A minibinder at the surface of Sez_1569

The target is the UPF0398 protein Sez_1569 of Streptococcus equi subsp. zooepidemicus: MTAILVTGYRSFELGIFSEKDKRVAIIKKAIKRDLIAYLEEGVDWFIFTGNLGFEQWALEVANDLKKTYPLKTATIFAFETHGSTWNDRNQQHLQQFRATDFVKYSYPSYESPKQLKSYHHFLIHNTDGAYLFYDSEHETRLSYLVAAMKEQPCYPLSFLNFERLNDIADE

The starting design is a helical minibinder of 64 residues: MLISKSKLKELAEIYKKVKKDPKFKEFEKKHPDIGDQAEYLRKNYGMEINEDIFEDILLKIAYE

At the site, the binder's fourth helix lies against the target's P113, L116, K117, H120, R141 and Y144, and its D52 and D56 form salt bridges with the target's R10. The binder's N-terminus meets the target's F12, E13 and H138 to T140, while its middle reaches target loops bearing S84, T85 and Y110.

Every structure and every verdict on binding here is computed, not measured. Each candidate is made from the baseline, the best design so far, and its changes are kept only if it comes out ahead. Changes are always in the binder, and residues numbered above 64 are always the target's.

The first candidate combines M1V and A62Q. M1 makes a backbone hydrogen bond with the target's F12, and A62, in the fourth helix, rests on P113. Predicted affinity decreases sharply. V1 bonds to the target's E13 instead, the binder's L2 loses its original contacts, and Q62 extends to K114 and K117. Either the shifted terminus or the bulkier glutamine could be responsible.

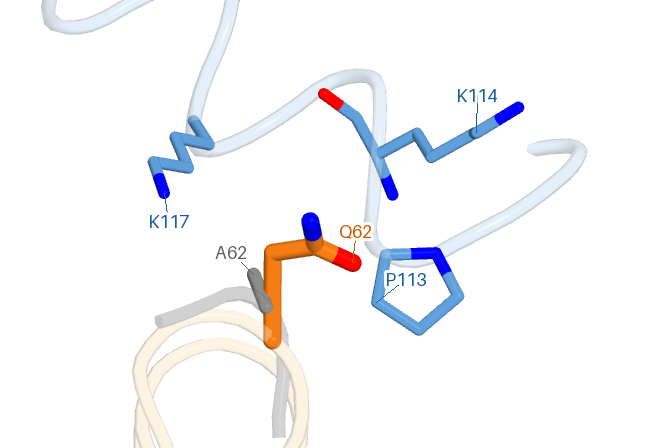
A62Q beside the target's P113, K114 and K117, with the old side chain gray, the new one orange and target residues blue. Throughout, dashed lines are the polar contacts of just the one model drawn; the discussion ignores those that don't recur across predictions.

P32W replaces a loop proline that lies against S109. The prediction is essentially unchanged. The tryptophan only grazes Y110, so its large ring apparently finds little to cover.

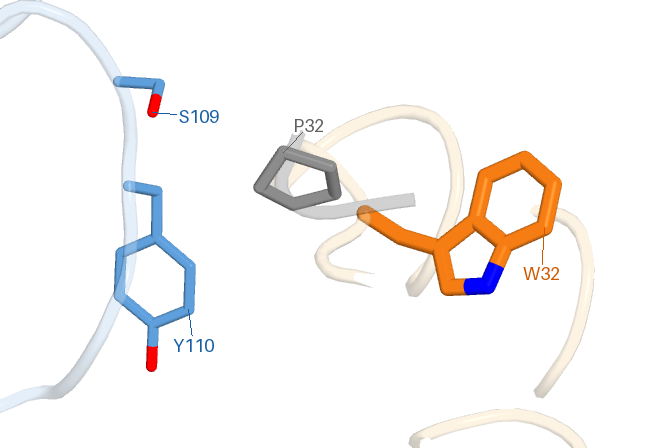
P32W near the target's S109 and Y110.

Y63D alters the end of the fourth helix, where tyrosine sits against K117, H120 and Y144 and hydrogen-bonds to H120. The change is computed to be unfavorable. Aspartate touches only Y144 and is probably too short and polar to replace the ring.

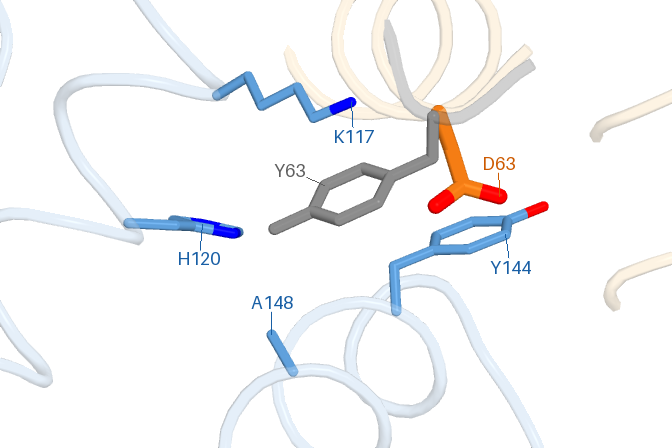
Y63D with the target's K117, H120, Y144 and A148.

I3V shortens a residue of the N-terminal loop that brushes E139. Predicted affinity holds steady. Valine is just as peripheral, suggesting that the missing methyl group did little.

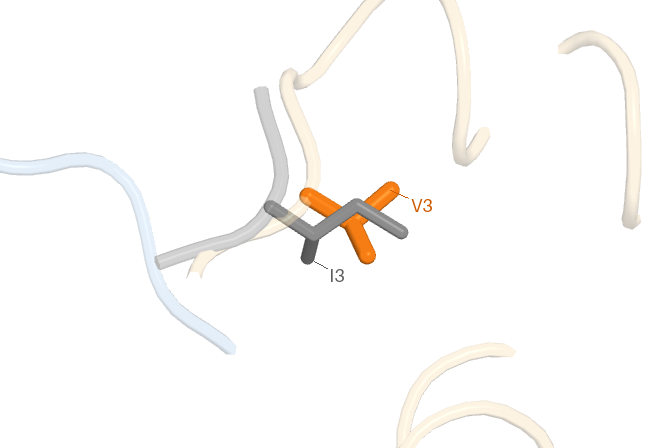
I3V, with no target residue near enough to be drawn.

E51Y exchanges a fourth-helix glutamate that hydrogen-bonds to T85. This candidate comes out about level in the prediction. Tyrosine lies against W86, and the aromatic contact may offset the lost bond.

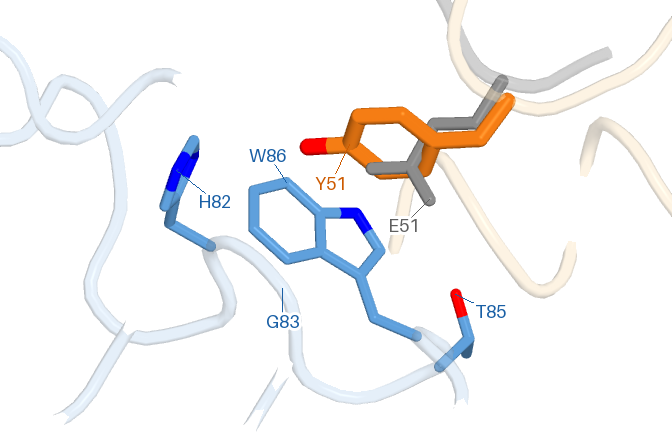
E51Y with the target's H82, G83, T85 and W86.

E55R and Y63A come together in the fourth helix. E55 lightly touches the target's R10 and L116, while Y63 spans K117, H120 and Y144. The pair is predicted to weaken binding greatly. A63 retains only Y144, and R55 contacts L116 but brings positive charge near the target's R10, which loses its salt bridge to the binder's D52. Repulsion and lost packing may both contribute.

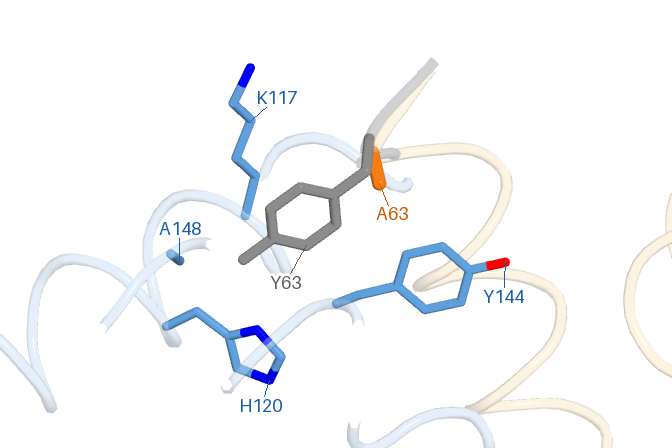
Y63A with the target's K117, H120, Y144 and A148.

In the same helix, E51L replaces the partner of T85, and L59H a leucine lodged against L116, H120 and R141. Together they are computed to be neutral. L51 skims T85 and W86, and H59 keeps only L116. The contacts do not readily explain why this is tolerated.

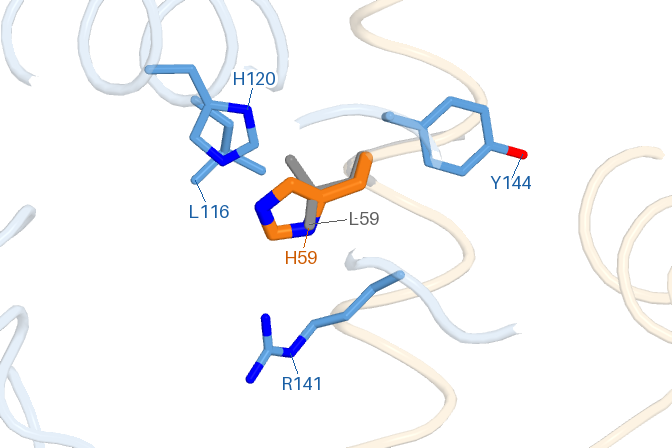
L59H among the target's L116, H120, R141 and Y144.

G35H adds a side chain in the third helix, where glycine scarcely reaches T85. Predicted affinity stays about the same. Histidine rests on T85 and hydrogen-bonds to it, but the binder's D33 loses its bond to S84, perhaps an even exchange.

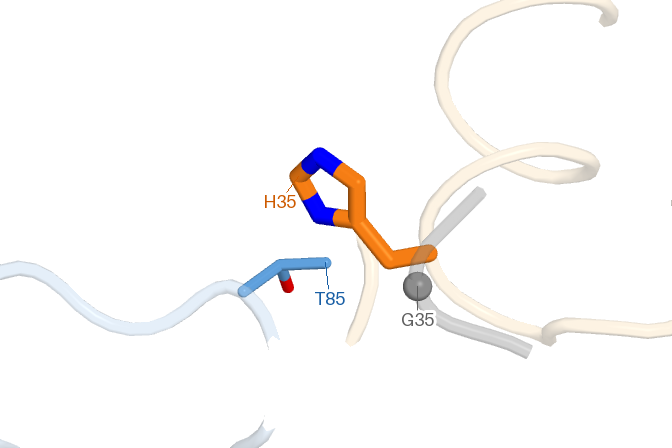
G35H beside the target's T85.

Y63A, now alone, removes the ring that meets K117, H120 and Y144. The candidate comes out far behind in the prediction, and no reliable bound arrangement emerges. The tyrosine appears to be an anchor, whose loss could suffice to explain the earlier result with E55R.

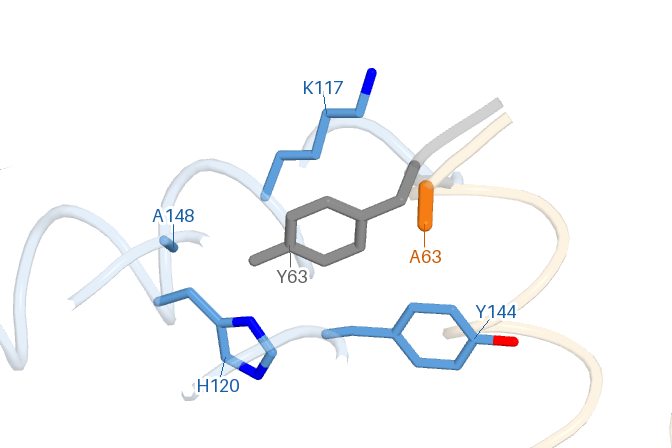
Y63A and the target's K117, H120, Y144 and A148.

M1N changes the residue bonded to the backbone of the target's F12, while Y63W enlarges the ring bonded to H120. The combination is computed to be strongly unfavorable. N1 preserves the backbone bond. W63 touches K117, H121, Y144 and A148 but leaves H120, which makes it the likelier cause, though it is not tested alone.

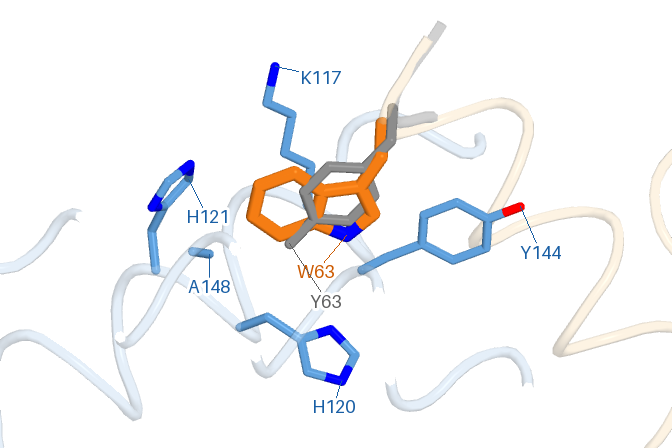
Y63W with the target's K117, H120, H121, Y144 and A148.

Y63W is next paired with L2M, at a loop leucine that contacts the target's E13, H138 and T140. Predicted affinity decreases steeply. M2 lacks the H138 contact, and W63 touches H120 without a hydrogen bond. The two tryptophan candidates suggest that a broader ring cannot substitute for tyrosine's shape and hydroxyl.

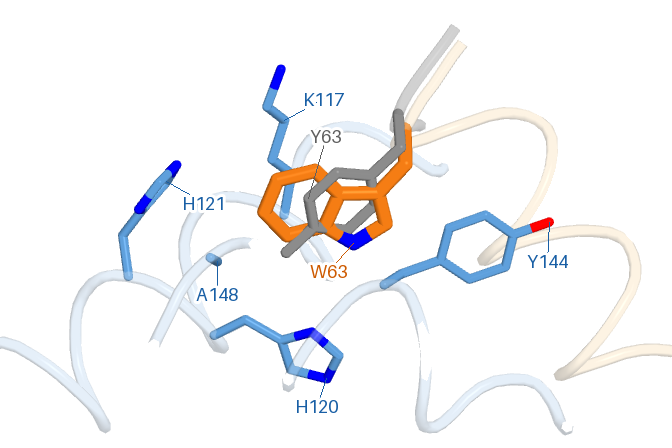
Y63W amid the target's K117, H120, H121, Y144 and A148.

D52K and I61V both lie in the fourth helix. D52 touches the target's F12 and pairs with its R10, and I61 rests on P113. These changes are predicted to weaken binding substantially. The side-chain contacts with the target's F12 and P113 survive, but the salt bridge does not. Reversing a charge beside arginine is a plausible cause, although the smaller valine may share in it.

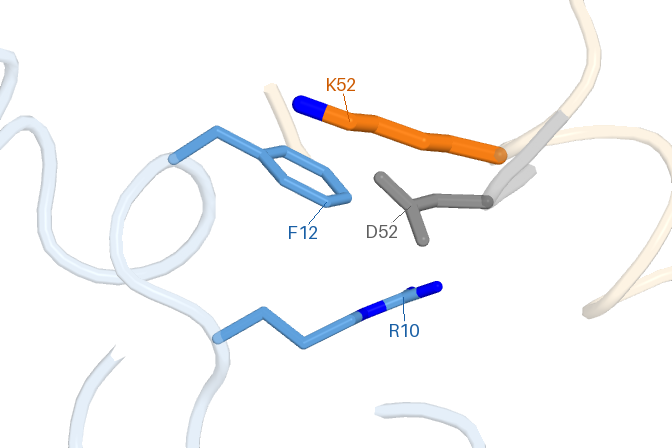
D52K beside the target's R10 and F12.

L2N and Y63D put short polar groups in place of the leucine at the target's E13, H138 and T140 and the tyrosine at K117, H120 and Y144. The candidate comes out far behind in the prediction and cannot be placed on the target with confidence. Y63D alone costs less, so position 2 probably benefits from a nonpolar side chain.

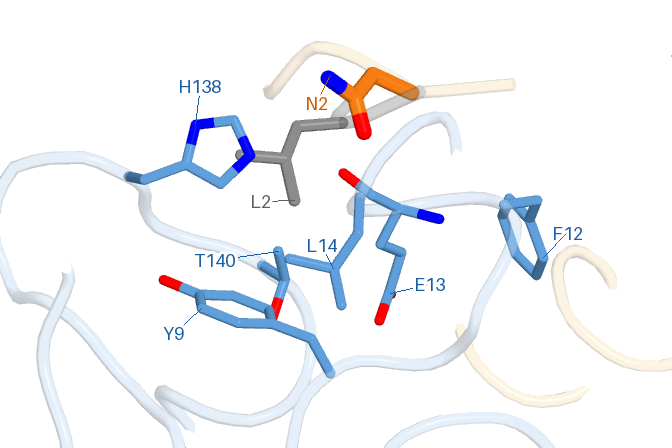
L2N with the target's Y9, F12, E13, L14, H138 and T140.

I34M changes a third-helix contact with Y110, and I61Y a fourth-helix contact with P113. Predicted affinity hardly moves. M34 additionally reaches F79, and Y61 stays on P113, so both positions seem to have room for other hydrophobic shapes.

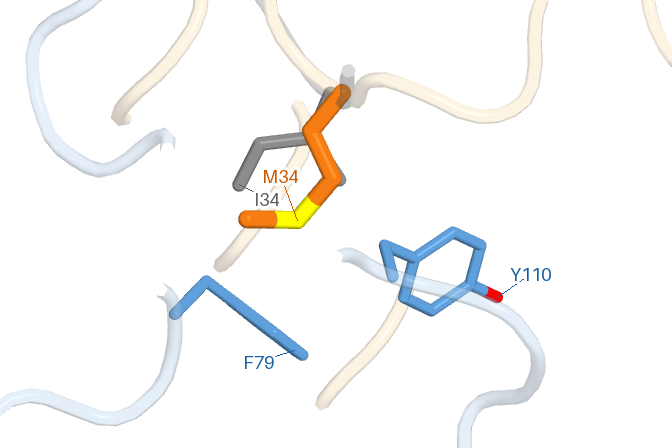
I34M with the target's F79 and Y110.

D33S replaces the loop aspartate that hydrogen-bonds to S84. The change is predicted to strengthen binding, and this candidate becomes the baseline. Serine only brushes T81, S84 and T85, but elsewhere the binder's H31 bonds to E111, its Q37 meets Y110, and its I53 meets the target's F12. Serine's own contacts do not explain the gain; a small neutral residue may let its surroundings settle better.

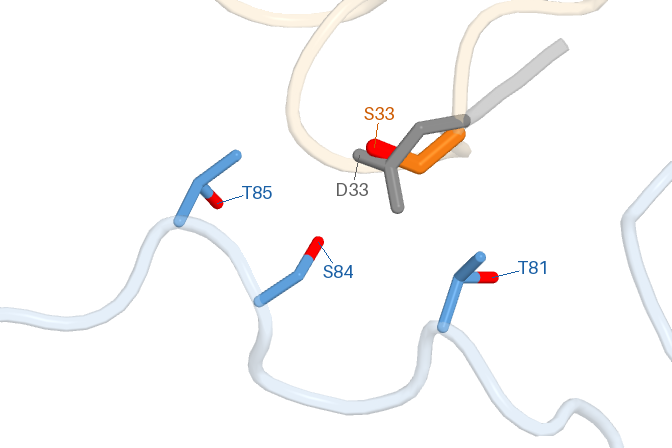
D33S near the target's T81, S84 and T85.

On this baseline, L59I moves the branch point of the side chain facing L116, H120 and R141. Predicted affinity increases slightly, and the change is kept. Isoleucine holds those contacts and adds Y144, perhaps a somewhat closer fit, though the earlier tolerance of histidine suggests a forgiving position.

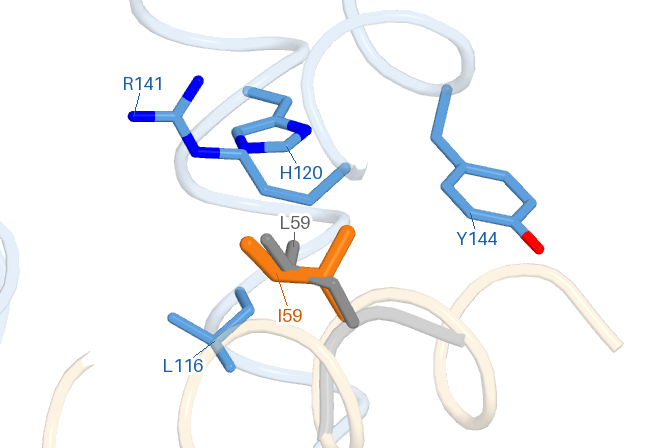
L59I among the target's L116, H120, R141 and Y144.

K60Y and Y63M replace a fourth-helix lysine lying on Y144 and the tyrosine bonded to H120. The candidate comes out behind in the prediction. Y60 still touches Y144, and M63 reaches K117, H120 and Y144 without the hydrogen bond. This fits a specific preference for tyrosine at 63, but the changes are not separated.

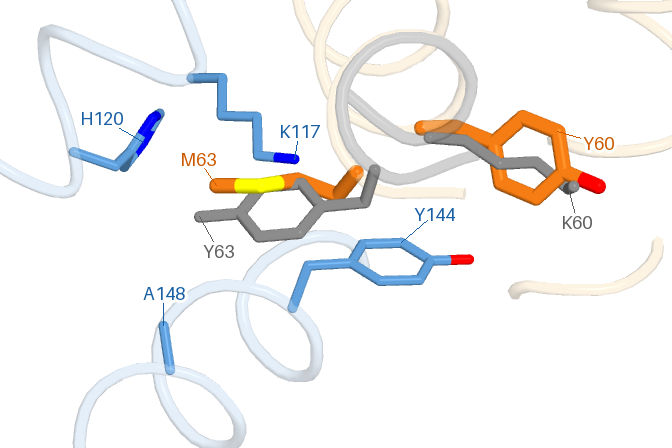
Y63M and K60Y with the target's K117, H120, Y144 and A148.

L2M and S4T alter the N-terminal loop. In the present baseline, L2 contacts the target's Y9, E13 and H138 and shares a backbone hydrogen bond with that glutamate, while S4 has no lasting partner. The pair is computed to be favorable and joins the baseline. M2 keeps these interactions and adds T140 and F162, whereas T4 merely grazes E139. Methionine's flexible reach is a likely reason, but it is not isolated, and it made no such gains alongside Y63W. The improvement comes despite loss of the salt bridge from the binder's D52 to the target's R10.

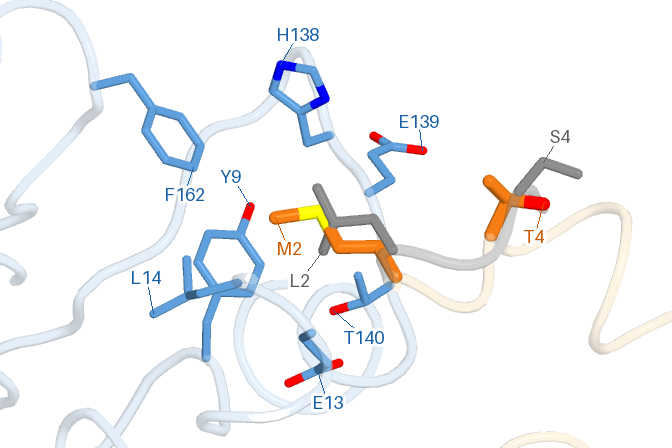
L2M and S4T with the target's Y9, E13, H138, E139, T140 and F162.

Q37M and E39I make the third helix more hydrophobic where Q37 skims Y110 and E39 lies on T85. The prediction is about even, and the baseline stands. M37 settles against Y110, I39 stays on T85, and the binder's D52 regains its salt bridge. The binder's E51 loses bonds to the backbone of G83 and T85, which may cancel any benefit.

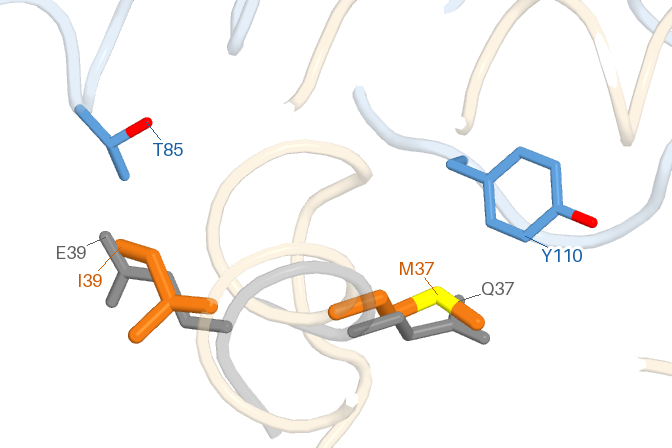
E39I and Q37M with the target's T85 and Y110.

The best design carries L2M, S4T, D33S and L59I, and comes out far ahead of the start in the prediction: MMITKSKLKELAEIYKKVKKDPKFKEFEKKHPSIGDQAEYLRKNYGMEINEDIFEDILIKIAYE

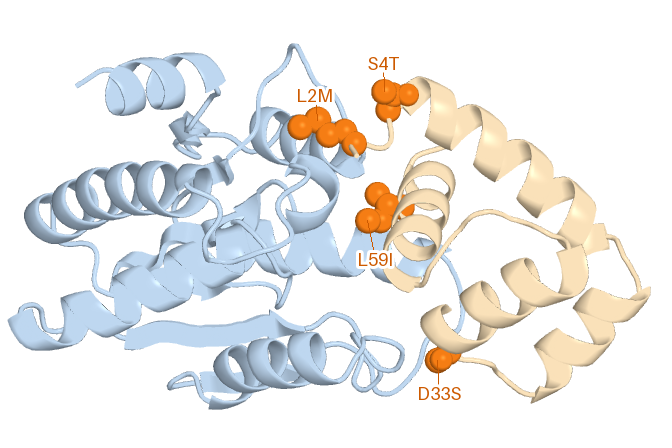
The final complex, with the target pale blue, the binder pale orange and side chains that differ from the start as orange spheres.

Against this target, the predictions most clearly favor tyrosine at binder position 63, lying against K117 and Y144 and hydrogen-bonded to H120. Every candidate with alanine, aspartate, methionine or tryptophan there falls behind, although only the first two are tested alone. The same helix supplies hydrophobic contacts to Y110, P113 and L116, with isoleucine slightly preferred at 59, and in the final model its D56 pairs with the target's R10 and R141. Elsewhere the predictions favor a small neutral serine at 33 and a long nonpolar side chain at 2, best as methionine accompanied by threonine at 4.

On the evidence of paired changes, they argue against positive charge at binder positions 52 and 55 near the target's R10, against asparagine at 2, and against combining valine at 1 with glutamine at 62. Added bulk or hydrophobicity at 32, 34, 35, 37, 39, 51 and 61 is tolerated but brings no predicted gain in affinity.